Substitutions in a nanobody modelled against proline dipeptidase PepQ

The starting design is a 117-residue nanobody that sits mainly against the C-terminal helix of its target, a sequence from the proline dipeptidase PepQ of Mycoplasmoidales that may represent a single domain. All structures and outcomes described here are predictions from a model, and none has been tested by experiment.

Target sequence: MQLYEIKKSKFYSKVFEINSKAQVSKIIEDLKKQHKKASHICSAFVFRDDQGFLNSGYSDDKEPKGSAGLPLWNLISKHNLSNVLIVSIRYFGGVKLGKGPLMRAYLNSGKIALEAYLNN

Starting design: QVQLQESGGGLVQAGGSLRLSCKASGISFDDVVRTWYRQAPGKERELVALILDADVTYTVDSVKGRFTISRDNVQNTVYLEMNNLKPEDTAVYYCNAKKFLSLDAYWGQGTQVTVSS

Folding the sequences together gives this model.
Amino acid sequence: MQLYEIKKSKFYSKVFEINSKAQVSKIIEDLKKQHKKASHICSAFVFRDDQGFLNSGYSDDKEPKGSAGLPLWNLISKHNLSNVLIVSIRYFGGVKLGKGPLMRAYLNSGKIALEAYLNN
Amino acid sequence: QVQLQESGGGLVQAGGSLRLSCKASGISFDDVVRTWYRQAPGKERELVALILDADVTYTVDSVKGRFTISRDNVQNTVYLEMNNLKPEDTAVYYCNAKKFLSLDAYWGQGTQVTVSS
Repeated sequence: MQLYEIKKSKFYSKVFEINSKAQVSKIIEDLKKQHKKASHICSAFVFRDDQGFLNSGYSDDKEPKGSAGLPLWNLISKHNLSNVLIVSIRYFGGVKLGKGPLMRAYLNSGKIALEAYLNN
Repeated sequence: QVQLQESGGGLVQAGGSLRLSCKASGISFDDVVRTWYRQAPGKERELVALILDADVTYTVDSVKGRFTISRDNVQNTVYLEMNNLKPEDTAVYYCNAKKFLSLDAYWGQGTQVTVSS
């Protein structure tokens, strides 16, 4: 996973290739087991299923509404990505971010994961 | 025309330090990603560190805490500060520049780093 750190909060992110909701659910479940002390496990995904229907969604996982999953989903949408799940896992560092800085942190965490995924 | 030139490589003993530089000219696009890669003999080229437009940085786990990427926009130069070097860090280090998520990138010629035990 790729680490982005700001104001003592740590954001661990990764991109997964997926083609079903079952895969999304399994990946998130496994990450919850691996990261039991994480403050938030936020995500966004898109895939086209076996019948050709587009499926998408995002999760803020108890972050303020629209502050985590939505920035990640906007990355997917803006760059027309397909069949990916972006996950960003936050360990709170004791310094609160306002909503704007928090949205930027999840966005930057997502960008790092995408660049690492494309370049590896 | 984009041109990149690495410098600062050399021979150093284990535990030593080096600072690599990558000077760029001719970058005419925005949303620039500047990246360091390395390639050891007989191995595939691997990501080391990258820096985004907002000075957002990432370093891979194998060098985290030892290597730091930074840049000077006035000099159009990106740096890789390498501390506590180990023999496994021996490689040719390359910098590149590209637009975010582009598959096309501009590459330097590389600089050799050799870490002796």

Numbering is sequential along each chain and follows no antibody scheme. In the binder's CDR3, K98 forms a salt bridge with target E115, the backbone of L101 hydrogen-bonds to the same glutamate, and F100 and L101 lie against target H79 and L114. In CDR2, L52 meets target K111, while V56 and Y58 cover target I112 and reach Y4 and Q2, respectively. Each round modifies the running best, which is initially this design.

Round 1 makes S102I and L103A, and predicted binding is poorer. Binder position 102 has no stable contact as either serine or isoleucine, while alanine at 103 gives up a glancing contact with target L118. So small a change at the interface does not clearly explain the loss, and neither substitution is kept.

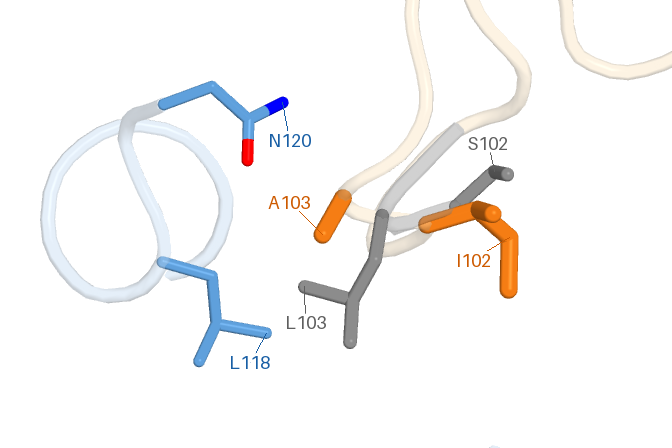
S102I and L103A are shown with target L118 and N120, with old side chains in gray, new ones in orange and target residues in blue. Here and below, any dashes link polar atoms that lie close in one sampled model; a bond that most other predictions lack is treated as absent in the text.

In round 2, T35L and T57S appear to leave the modelled nanobody better at binding. The longer leucine just reaches target N119, while serine at 57 still grazes target L3 and I112 but no longer Y4. Binder L47, L50 and L52 gain contacts with target N119, E115 and I112, respectively, suggesting a closer fit across the face. Both substitutions are carried forward.

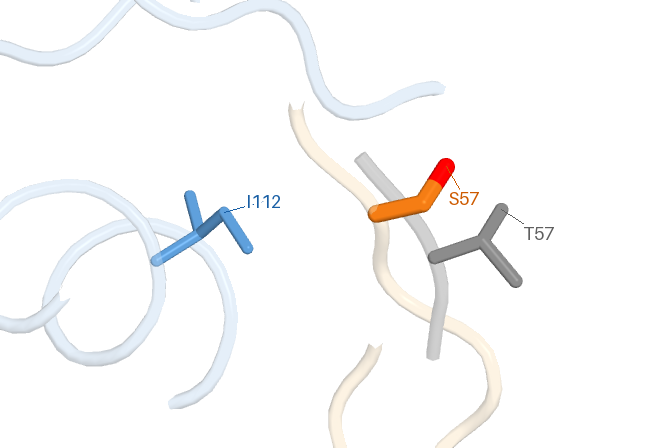
T57S is shown beside target I112.

With L52I and F100Y in place in round 3, the target is predicted to be engaged far worse than by the running best. Binder L52 had rested on target K111 and I112, and F100 on target L75, H79, K111, L114 and E115. The variant cannot be placed reliably. A tyrosine hydroxyl may be costly to bury beside the two leucines, although this round cannot separate the substitutions.

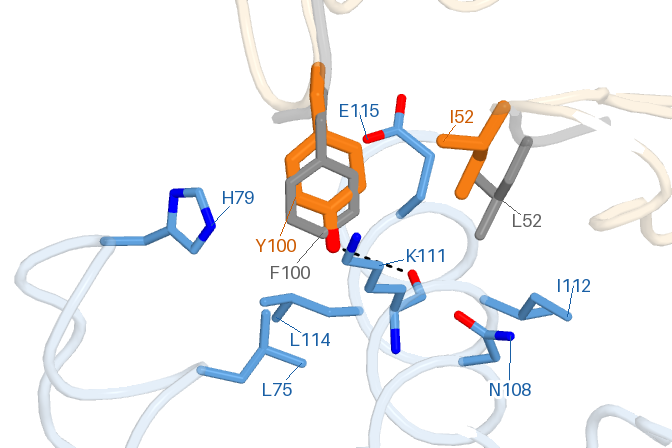
L52I and F100Y are shown among target L75, H79, K111, I112, L114 and E115.

With L101W and S102E in round 4, computed binding comes out far weaker, and no dependable pose emerges. Binder L101 had fitted among target H79, L114, E115 and L118, with S102 brushing the last of these. Tryptophan may be too bulky for that site, and the new glutamate may be repelled by target E115.

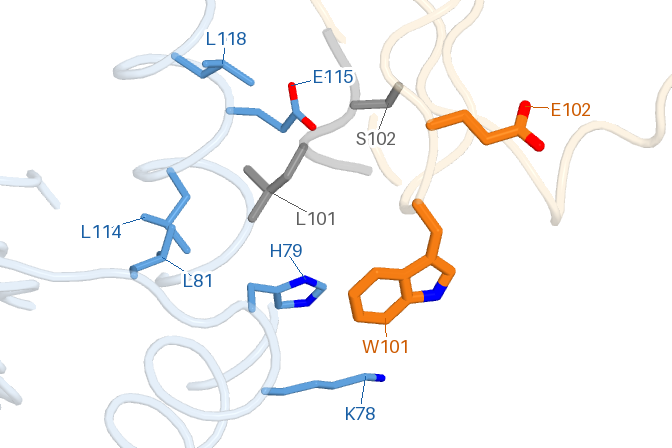
L101W and S102E are laid onto the earlier pose near target H79, L114, E115 and L118.

Taken together, L35T and V56T in round 5 are predicted to disfavor binding. Threonine at 56 keeps valine's contacts with target Y4, N108 and I112 and adds a hydrogen bond to N108. However, binder positions 35 and 47 both lose target N119, binder D31 loses a salt bridge to target K111, and binder Y58 loses a hydrogen bond to target N120. A new hydrogen bond need not outweigh losses elsewhere.

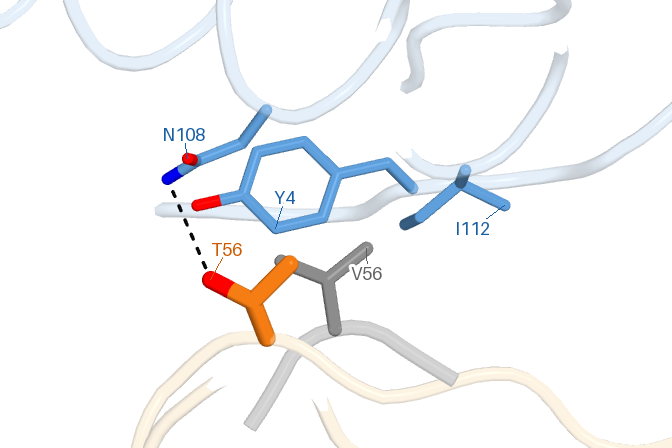
V56T is shown with target Y4, N108 and I112.

If Y58F and L103I are made, as in round 6, binding is expected to be comparable. Phenylalanine preserves the ring's contacts with target Q2, I112 and A116 but cannot hydrogen-bond to N120, and isoleucine at 103 loses a faint contact with target L118. The tyrosine hydroxyl therefore seems to contribute little. The running best is unchanged.

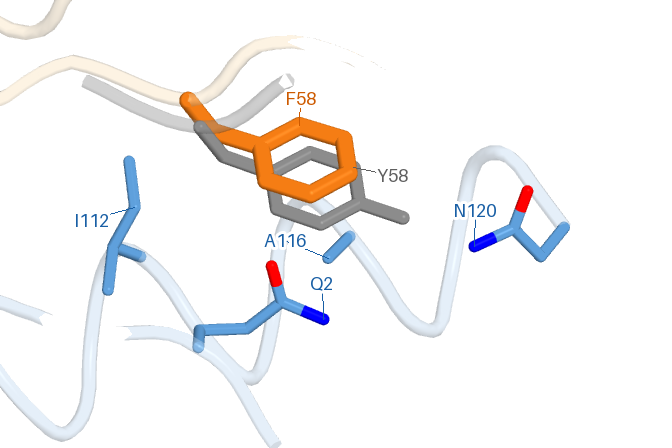
Y58F is shown with target Q2, I112, A116 and N120.

In round 7, A54G and L101V appear to leave the nanobody far worse at binding in this model, which finds no convincing placement. Binder A54 had only skimmed target N108, whereas L101 had both side-chain packing and a backbone bond to target E115. The shorter valine may fail to reach target L114 and L118, and glycine may also loosen CDR2.

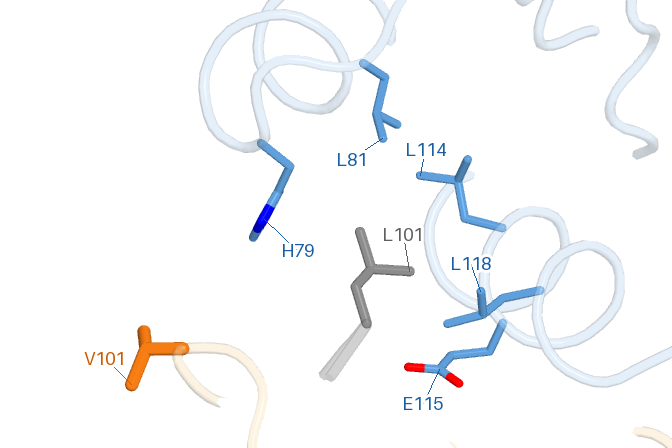
L101V is laid onto the earlier pose among target H79, L114, E115 and L118.

With V32Y and L52I in place in round 8, predicted engagement of the target improves. Binder position 32 has no lasting contact before or after, and isoleucine at 52 lies on target K111 and I112 as leucine did. Binder L35 settles onto target N119 as L47 leaves it, and the polar links from binder D31 and Y58 disappear. These contacts do not readily explain the gain. Both substitutions are kept, and the tolerance of I52 points to F100Y as the likelier problem in round 3.

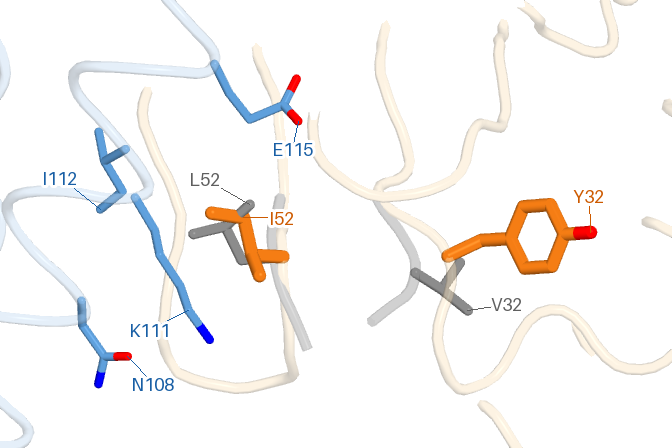
V32Y and L52I are shown with target N108, K111, I112 and E115.

With V56M and Y58D in round 9, modelled binding comes out far weaker than for the running best, without a reliable pose. Binder V56 and Y58 had both covered target I112, and the tyrosine also met target Q2 and A116. Aspartate would bring a charge that prefers water onto a largely nonpolar patch, though this pair alone cannot clear the methionine.

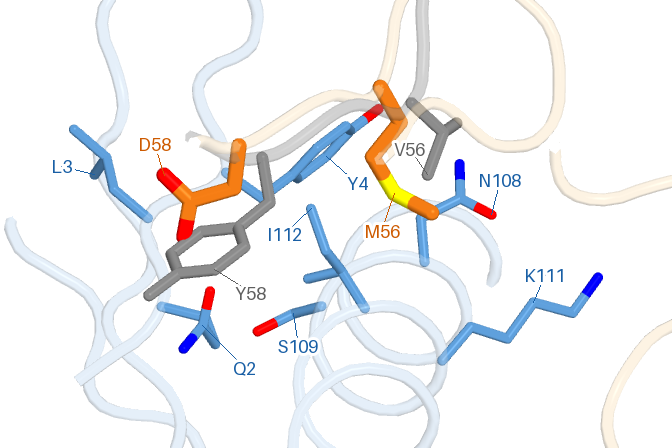
V56M and Y58D are shown with target Q2, Y4, N108 and I112.

As a pair, F100M and S102V in round 10 are predicted to disfavor binding strongly. The ring of binder F100 had contacted target L75, H79, K111 and E115, while S102 was marginal beside target L118. The variant has no well-defined position on the target, perhaps because flexible methionine cannot replace a broad, rigid ring.

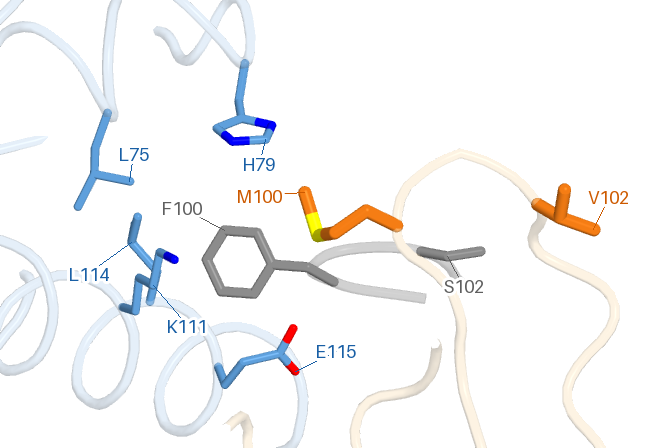
F100M and S102V are laid onto the earlier pose beside target L75, H79, K111 and E115.

If Y58D and L103R are made, as in round 11, binding is expected to be far poorer. Charged residues replace a ring lying on target Q2, I112 and A116 and a leucine lying on target L118, and no trustworthy pose remains. Y58D has now fared badly with two different partners, which strengthens the case against aspartate here.

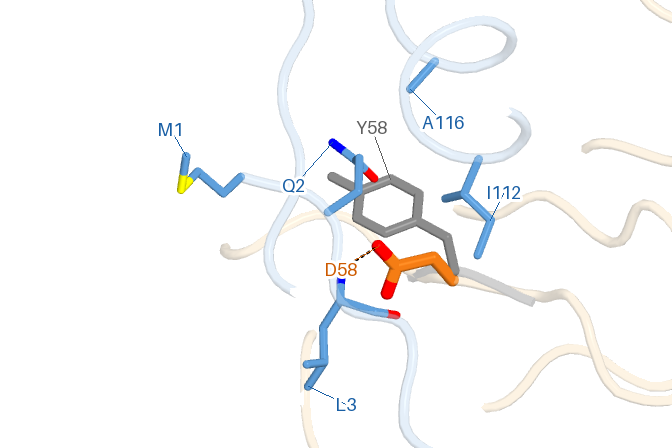
Y58D is shown with target Q2, L3, I112 and A116.

In round 12, Y58T and L101F appear to leave the modelled nanobody far worse at binding. Threonine keeps target I112 and hydrogen-bonds to the backbone of target L3, which binder K64 also meets, but it gives up target Q2 and A116. Phenylalanine retains the backbone bond to target E115 while trading packing on that residue for target L81. Uncovering A116 or crowding the site at binder position 101 could each be responsible.

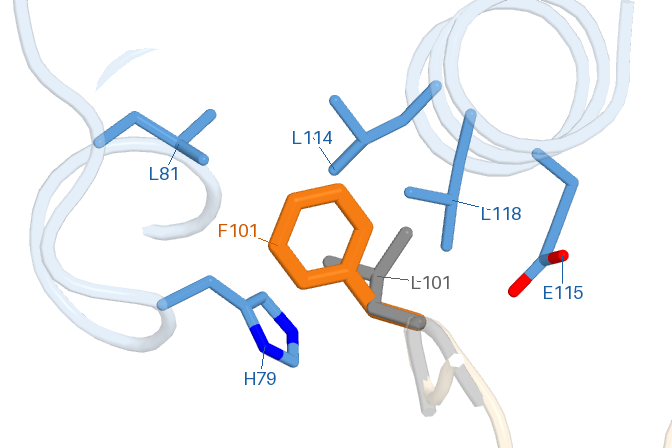
L101F is shown among target H79, L81, L114, E115 and L118.

With R34M and V56M in place in round 13, the target is predicted to be engaged better than by the running best. Binder position 34 makes no persistent contact in either form. Methionine at 56 keeps target Y4, N108 and I112 and extends to K111, whose long aliphatic stem can suit a nonpolar neighbor. Binder D55 gains a hydrogen bond to target Y4 and binder I52 reaches target E115, although Y58 leaves target I112. Both substitutions are carried forward, further implicating Y58D in round 9.

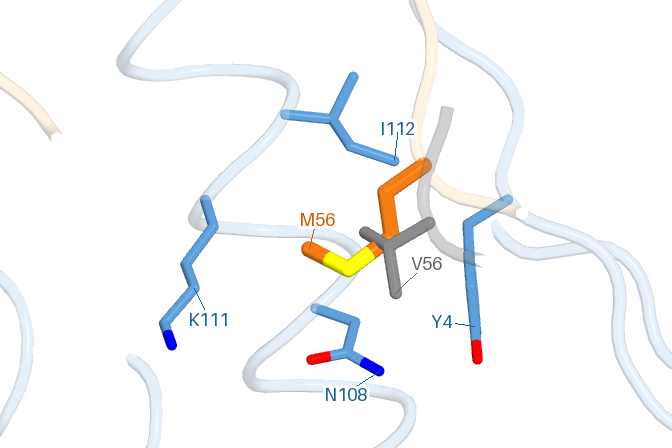
V56M is shown with target Y4, N108, K111 and I112.

With Y58V and L101M in round 14, computed binding comes out stronger. Valine holds target Q2 and A116 without tyrosine's hydrogen bond to N120, so a ring seems unnecessary here. Methionine keeps target H79, L114 and L118 and the backbone bond to E115, but no longer packs against that glutamate, and binder F100 loses target L75. The gain may reflect a more comfortable fit, since the contacts alone do not account for it. Both substitutions join the running best.

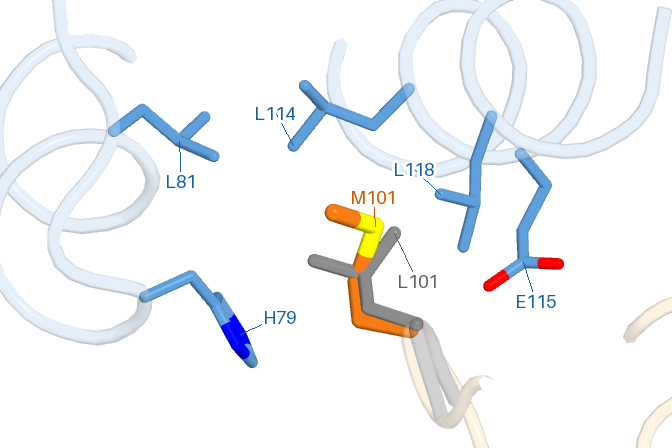
L101M is shown among target H79, L81, L114, E115 and L118.

Taken together, V58L and M101F in round 15 are predicted to disfavor binding greatly, and the complex cannot be modelled with confidence. Both enlarge side chains already in contact, one with target Q2 and A116 and the other with target H79, L114 and L118. Phenylalanine at 101 also featured in round 12, suggesting that a ring suits this site poorly.

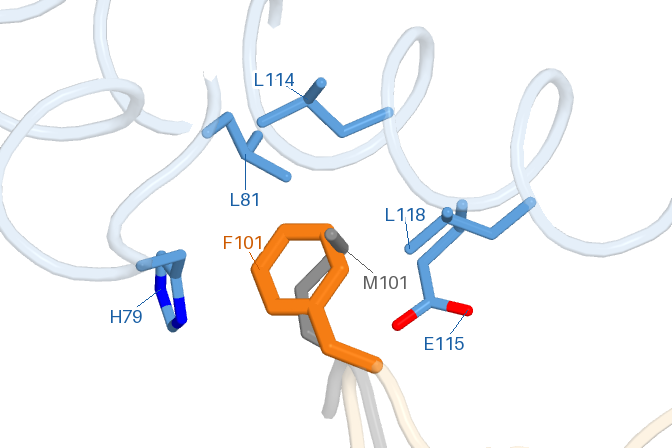
M101F is shown among target H79, L81, L114, E115 and L118.

If L35W and F100L are made, as in round 16, binding is expected to be far poorer. No secure pose is found. Tryptophan may crowd target N119 where leucine had fitted, while leucine at 100 removes the aromatic face from target H79, K111 and E115. Each replacement of binder F100 has accompanied a large loss, though always alongside another substitution.

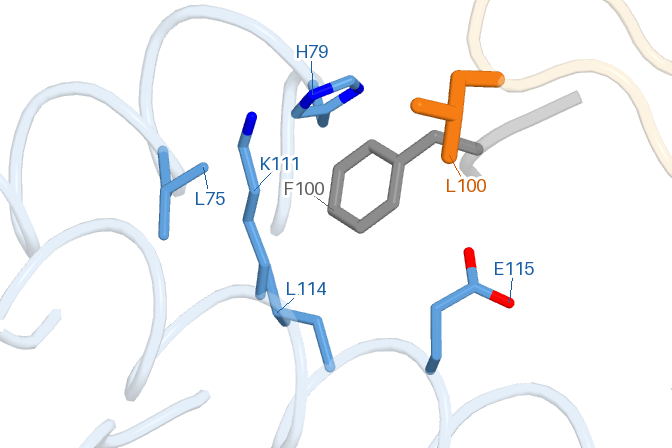
F100L is laid onto the earlier pose beside target L75, H79, K111 and E115.

In round 17, D55M and K98Y appear to leave the nanobody far worse at binding in this model, with no credible placement. Binder D55 had hydrogen-bonded to target Y4, and binder K98 had paired with target E115. Methionine is a poor hydrogen-bond partner and tyrosine carries no positive charge, so the loss of either polar interaction could explain the result.

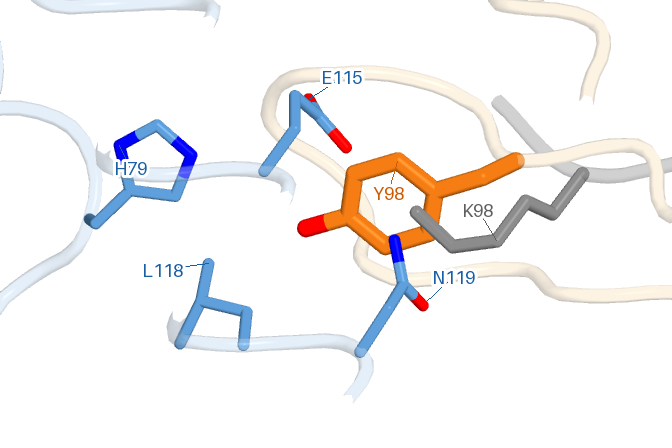
K98Y is shown with target H79, E115, L118 and N119.

With M56T and M101L in place in round 18, predicted engagement is far worse than for the running best. Threonine retains target N108 and I112 but falls short of Y4 and K111. Binder D55 also loses its bond to target Y4, and binder V58 leaves target A116. Leucine at 101 keeps methionine's contacts and regains packing against target E115, so the visible damage lies in CDR2.

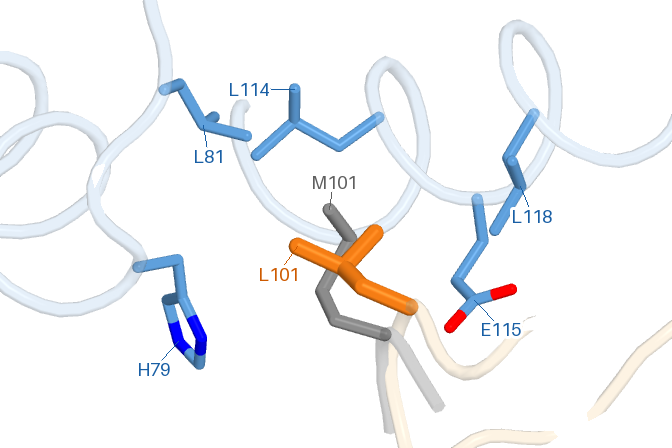
M101L is shown among target H79, L81, L114, E115 and L118.

With I52V and V58T in round 19, modelled binding comes out far weaker. Valine, one carbon smaller, loses target K111 and only brushes I112 and E115. Threonine hydrogen-bonds to target Q2 but exchanges A116 for I112, and the bond from binder D55 to target Y4 is lost. As in round 12, threonine's new polar contact coincides with lost packing.

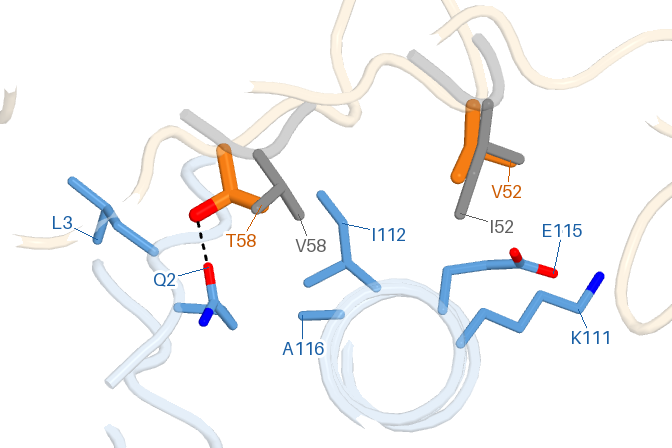
I52V and V58T are shown with target Q2, K111, I112, E115 and A116.

The best design overall is that of round 14, which carries V32Y, R34M, T35L, L52I, V56M, T57S, Y58V and L101M. It is predicted to bind far better than the starting design, and its interface is modelled with confidence.

Final design: QVQLQESGGGLVQAGGSLRLSCKASGISFDDYVMLWYRQAPGKERELVALIIDADMSVTVDSVKGRFTISRDNVQNTVYLEMNNLKPEDTAVYYCNAKKFMSLDAYWGQGTQVTVSS

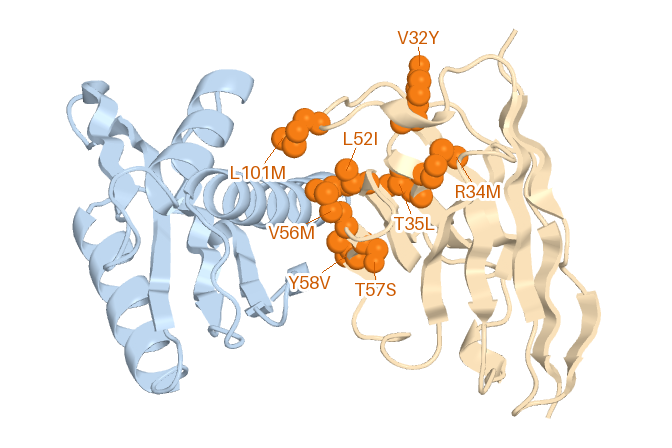
The final complex is shown with the target in pale blue, the binder in pale orange and side chains that differ from the start as orange spheres.

Against this target, the predictions favor close nonpolar packing around a few polar anchors. In CDR3, they favor lysine at 98 and the backbone of 101 to hold target E115, phenylalanine at 100 against target H79 and K111, and a flexible nonpolar residue such as methionine at 101 against target L114 and L118. In CDR2, they favor isoleucine at 52 and methionine at 56 over target K111 and I112, aspartate at 55 beside target Y4, and valine at 58 on target Q2 and A116. Binder leucines at 35 and 47 cover target N119, and those at 50 and 103 meet target E115 and L118.

Because the substitutions come in pairs, individual preferences remain inferences. With that caution, the predictions argue against replacing binder D55, K98 or F100, placing a ring or valine at 101, shortening 52 or 56, and putting aspartate or threonine at 58. They give no support to gaining a hydrogen bond at the expense of existing packing.